Q: The target is the metallopeptidase ImmA from Bacilli: MIIIYTSRRIKHKSLAVIKEYGTNNVYQICESLGIYILKNNLGQANGFLQFDEPTNQYLIHINENLKYEHFVIAHELGHYYLHKNLNTFKILNCSSALKDKLEHQANLFASELLLTDRMIHDAIPIIREFTQEQVASYFEVPLSAVVDYKFAQPGNTLNSVFNFCNNQLKAFG

The starting minibinder is: MSDMSELILLFITYIQNLKFGSKEEAEEFKKKIIKKMKKLAKDPKEKEKILRLLEEFASEMEPPFAEKFKELIEIVKSL

Predicted complex (target, then binder):
Amino acid sequence: MIIIYTSRRIKHKSLAVIKEYGTNNVYQICESLGIYILKNNLGQANGFLQFDEPTNQYLIHINENLKYEHFVIAHELGHYYLHKNLNTFKILNCSSALKDKLEHQANLFASELLLTDRMIHDAIPIIREFTQEQVASYFEVPLSAVVDYKFAQPGNTLNSVFNFCNNQLKAFG
Amino acid sequence: MSDMSELILLFITYIQNLKFGSKEEAEEFKKKIIKKMKKLAKDPKEKEKILRLLEEFASEMEPPFAEKFKELIEIVKSL
Repeated sequence: MIIIYTSRRIKHKSLAVIKEYGTNNVYQICESLGIYILKNNLGQANGFLQFDEPTNQYLIHINENLKYEHFVIAHELGHYYLHKNLNTFKILNCSSALKDKLEHQANLFASELLLTDRMIHDAIPIIREFTQEQVASYFEVPLSAVVDYKFAQPGNTLNSVFNFCNNQLKAFG
Repeated sequence: MSDMSELILLFITYIQNLKFGSKEEAEEFKKKIIKKMKKLAKDPKEKEKILRLLEEFASEMEPPFAEKFKELIEIVKSL
């Protein structure tokens, strides 16, 4: 059975992970889960989540020379938390439409894990005048994490967050 | 990581590069698969495990990818 989560549900799952482990550091989260992170040449693929039946362990494989390897790890943790009931063959054979949905959910999970509302709020004095690309670079995430996932909704763009925070700052003075 | 898990990693990597990579990149992973299978298939028990794994991928994957694994089956049988 394939479960399709809402954006709100995915955000809740990411925040619950941070609460459970006291961190959004993907290396510390994987260590706590007993998930090994392995680096290999994967060609054009960024990473994979693998369940190793002989050892009964999850493995996250990441490509060499990734610009933002922690985002790729967060993406695979998204598959671990959201898509664990799908075997490898079902994921590899999904229709394009279903595959796109599963990848979107994993990217949304990664974006919410690595770009919490508190992180954005605390960084506003620094990032207020940044472009979207500069914000993504500041948080060390792909531009898509900022534009396509975290702030994808028309009423919840990065500019709308800045405008809200400016009004709060004026109120306090 | 076990030899069978390493083969599974190579199989998955091969599929992903067939889908999203260049033909040249996919062929590099195919060569790595063949090299590893030849080394392991010297042991008849390992050869049987490899064939069962390849048959699982061939039966589960959609036709363009299933045919790639049927090709690998024939290579292993010739060893």

A: All structures and binding outcomes here are computed predictions rather than measurements.

Q: Suppose the first trial changes I to D at position 15 of the binder. What happens to binding?

A: It likely improves greatly, and the mutation is kept. In the binder's first helix, I15 rests against target L92, whereas D15 lies against target F89 and hydrogen-bonds to N93. Binder Q16 now reaches L92 and binder K19 bonds to N93, though binder E56 leaves F89. The new polar pairings with N93 plausibly drive the gain.

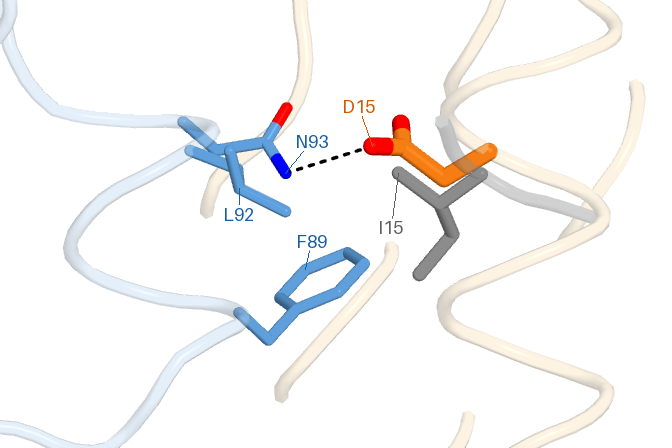
I to D at position 15, with the old side chain in gray, the new one in orange, and target F89, L92 and N93 in blue. In every panel, a dashed line is a polar contact in that particular model; the text follows the consensus of the predictions, so the two can differ.

Q: Sort S to K at position 2, together with E to N at position 56: stronger binder, weaker binder or no change?

A: A much weaker binder is predicted. Binder S2 only grazes target P54, while binder E56 forms a salt bridge with target K90. Losing that charge pair may matter, but the variant cannot be placed reliably on the target, and neither mutation can be blamed alone.

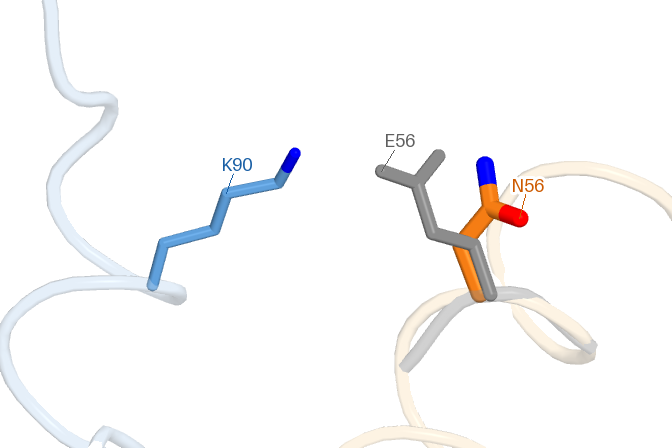
E to N at position 56 near target K90, with the variant overlaid on the earlier design's pose.

Q: Were the binder to carry F to A at position 57, how would it fare against the best design so far?

A: Likely worse. Both side chains touch target F89 from the binder's third helix, but a methyl group presumably covers that ring less well than phenylalanine does. Among other shifts, binder Q16 loses touch with target L92.

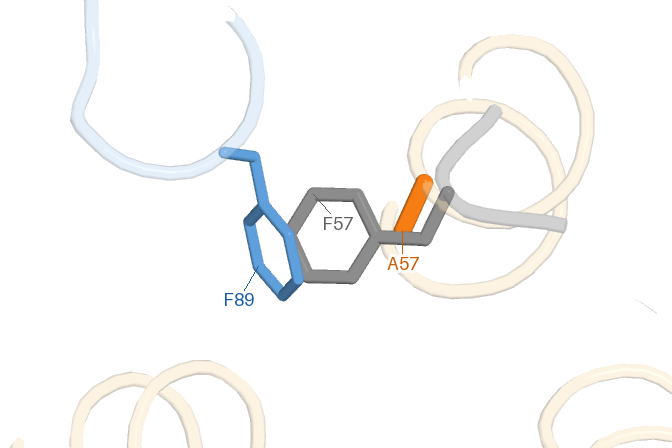
F to A at position 57, beside target F89.

Q: Estimate whether L to A at position 9 improves, impairs or maintains binding.

A: It likely improves binding, so A9 joins D15 in the best design so far. Leucine sits against target F48 and H61, while alanine keeps only F48. Binder K19 gains a hydrogen bond to the backbone of target L92, and binder N17 leaves target G43. A smaller side chain may let the first helix settle more comfortably.

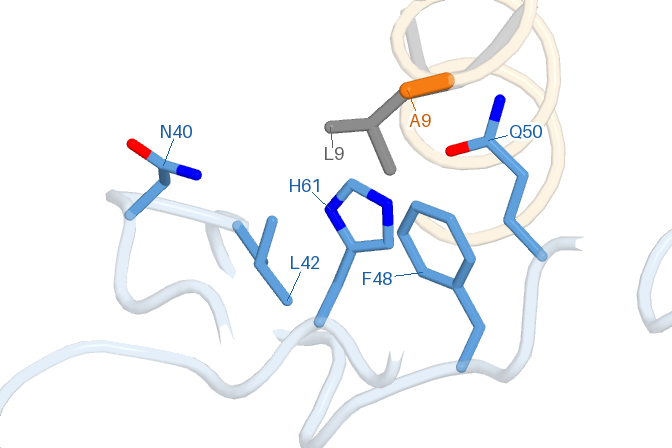
L to A at position 9, with target F48, Q50 and H61.

Q: Tell me whether I to W at position 12 gains or loses affinity.

A: Neither: predicted affinity is about the same, and I12 stays. Isoleucine contacts target F48 and T88, and tryptophan extends to Q50, N87 and F89 as well. Further packing appears nearby, but binder K19 loses its bond to the backbone of target L92, so the changes may cancel.

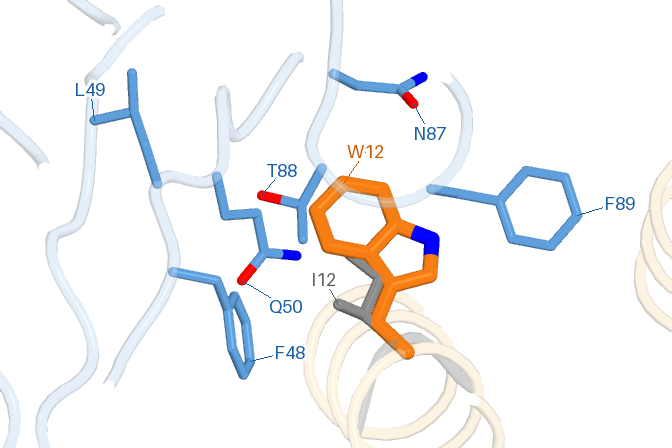
I to W at position 12, among target F48, Q50, N87, T88 and F89.

Q: Suppose F to T at position 29 is introduced. What happens?

A: Binding probably weakens sharply. From the binder's second helix, F29 lies across the target loop at N41, L42 and G43, whereas threonine makes no lasting contact. Binder N17 also loses its hydrogen bonds to that loop, and binder D15 its bond to target N93. The ring seems to brace the wider interface.

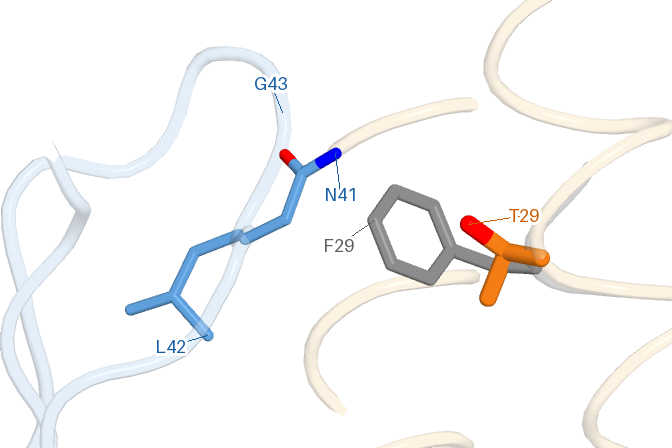
F to T at position 29, beside target N41, L42 and G43.

Q: Where does I to F at position 12 belong: stronger, weaker or no change?

A: No real change is predicted, so I12 stays again. Phenylalanine keeps target F48 and T88 and adds Q50 and F89, with the same shifts elsewhere as tryptophan. This position apparently accepts large aromatic groups without profiting from them.

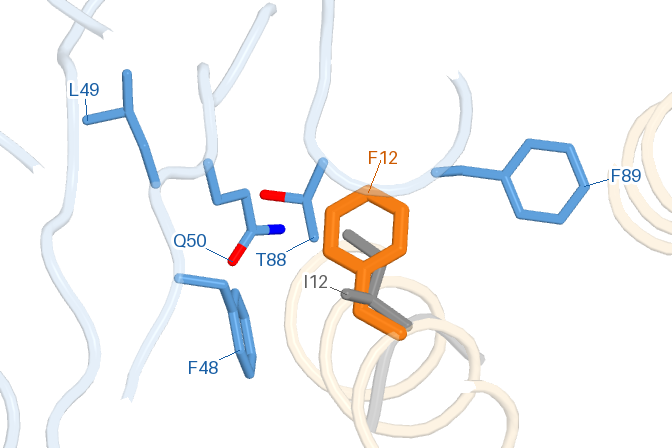
I to F at position 12, among target F48, Q50, T88 and F89.

Q: How would a binder with K to Y at position 19 compare with the best design so far?

A: Likely far worse. Lysine hydrogen-bonds to target N93 and the backbone of L92. Tyrosine merely leans on target L92 and K99, and the salt bridge from binder E60 to target K90 disappears. Packing seems a poor substitute for these polar links.

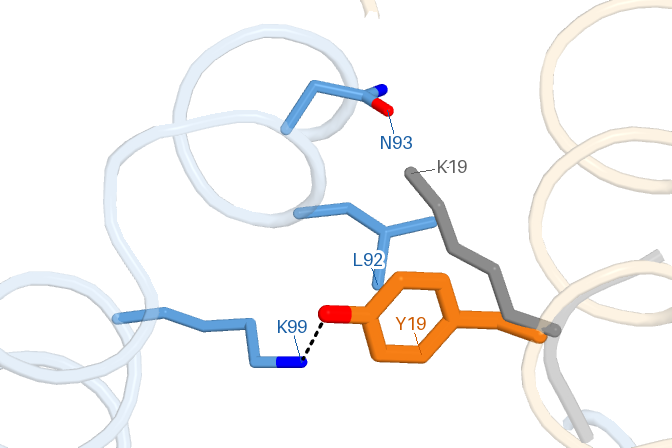
K to Y at position 19, with target L92, N93 and K99.

Q: Does A to H at position 9 improve, impair or maintain binding?

A: It likely impairs it badly. Histidine keeps alanine's contact with target F48 and adds H61, while binder M1 slips off target L59. Leucine also reaches H61 and also trails alanine, which suggests there is little room here. Histidine's polarity may add to the cost.

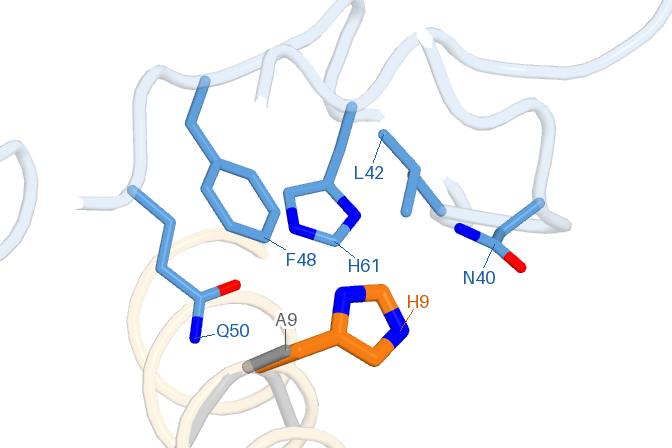
A to H at position 9, with target F48, Q50 and H61.

Q: Is affinity gained or lost with N to H at position 17?

A: A large loss is predicted, which the contacts do not explain. Like asparagine, histidine hydrogen-bonds to the backbone of target L42 and Q44, and it even adds contact with G43.

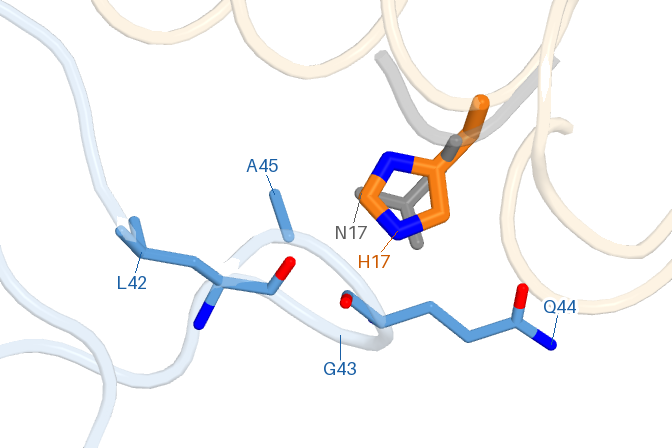
N to H at position 17, along target L42, G43, Q44 and A45.

Q: Suppose a trial combines M to V at position 1 with K to D at position 19. What happens to binding?

A: It probably weakens greatly. Binder M1 nestles against target L59 and H61, whereas valine only brushes target L38. Binder D19 trades lysine's hydrogen bonds to target L92 and N93 for a salt bridge with target K99. The result fits a preference for lysine at 19, but either mutation could be responsible.

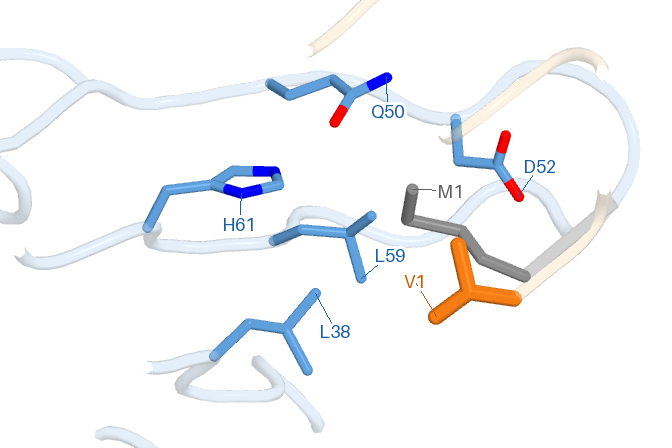
M to V at position 1, near target L38, L59 and H61.

Q: Sort the pairing of F to A at position 20 and F to L at position 57: stronger, weaker or no change?

A: Stronger, by prediction, and both mutations are carried forward. Binder F20 only skims target Q44, L92 and K99, and A20 skims just Q44. Binder L57 keeps the contact with target F89. Binder E25 engages target G43 and the Q44 backbone, and binder M61 meets target N93, although binder K19 loses its bond to L92. Leucine may supply bulk that alanine lacks at 57, but the credit cannot be divided.

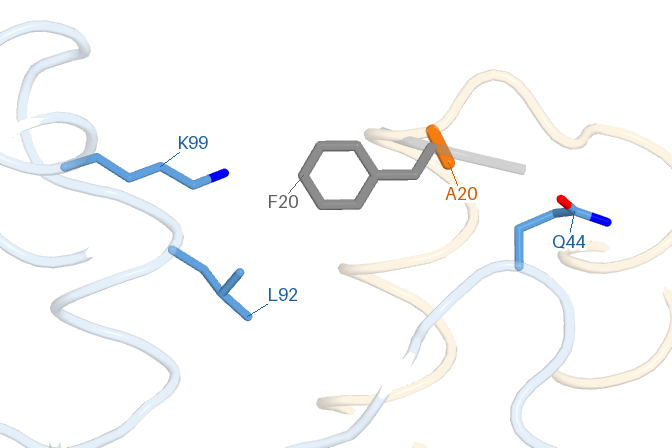
F to A at position 20, near target Q44, L92 and K99.

Q: Were the binder to carry F to M at position 11, how would it fare?

A: Likely on par with the best design so far, so F11 remains. Phenylalanine has no consistent contact with the target, while methionine reaches target F89. Other binder residues already touch that ring, perhaps leaving little to gain.

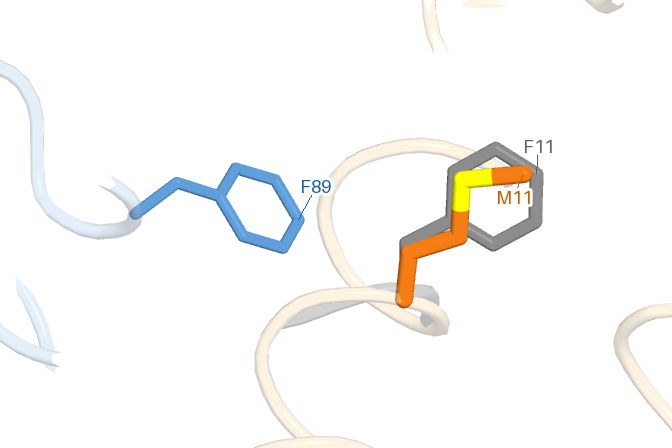
F to M at position 11, beside target F89.

Q: Estimate the effect of E to K at position 25.

A: It likely maintains binding, and the mutation is not kept. Glutamate lies against target G43 and Q44 and hydrogen-bonds to both the side chain and backbone of Q44. Lysine retains only the G43 contact, which suggests those bonds contribute little overall.

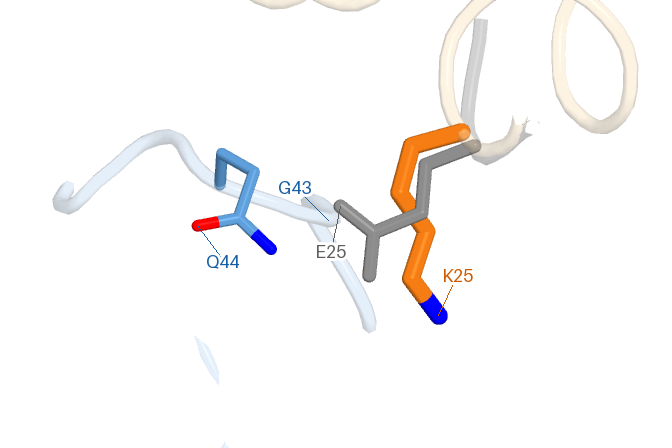
E to K at position 25, beside target G43 and Q44.

Q: Tell me whether E to D at position 25 gains or loses affinity.

A: Neither is predicted, so E25 stays. The shorter aspartate still touches target G43 and hydrogen-bonds to Q44, but gives up the backbone bond and the packing against Q44. Neither length nor charge appears decisive here.

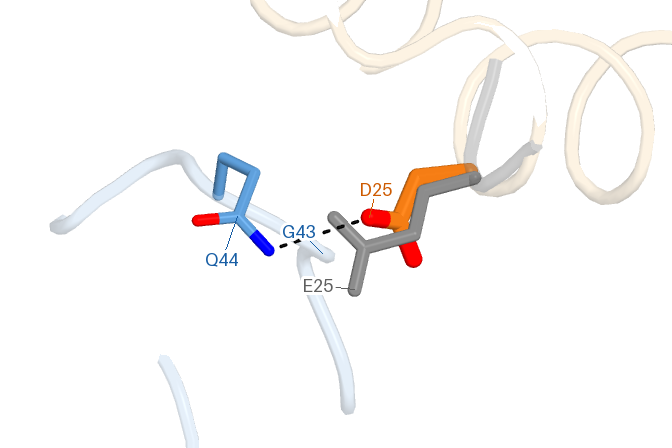
E to D at position 25, beside target G43 and Q44.

Q: Which design ranks best overall?

A: The one with A9, D15, A20 and L57. Its interface is modelled with confidence, and it is predicted to bind far better than the start: MSDMSELIALFITYDQNLKAGSKEEAEEFKKKIIKKMKKLAKDPKEKEKILRLLEELASEMEPPFAEKFKELIEIVKSL

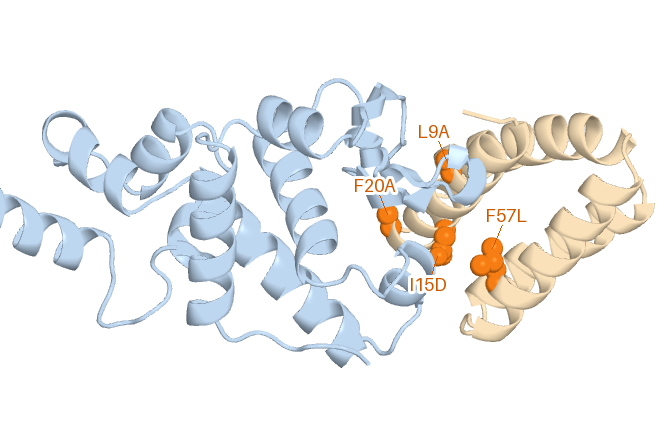
The whole final complex, with the target in pale blue, the binder in pale orange and side chains that differ from the start as orange spheres.

Q: What does this target want from a binder?

A: The predictions favor a first helix with nonpolar groups against target F48: a small alanine at binder position 9 and a larger hydrophobe at 12, where isoleucine suffices. Farther along, they favor hydrogen bonds, with binder D15 and K19 meeting target N93, and binder N17 holding the backbone of target L42 and Q44.

They also favor the ring of binder F29 over the target's N41 to G43 loop, and a sizeable hydrophobe at binder position 57 against target F89, with leucine doing well alongside alanine at 20. Binder M1 and E56 may be worth keeping, though each changes only as part of a pair.

The changes predicted to hurt are bulk at binder position 9, histidine at 17, giving up lysine at 19, and small side chains at 29 or 57. Positions 11, 12 and 25 tolerate the mutations tried, and extra contacts alone do not ensure better predicted binding.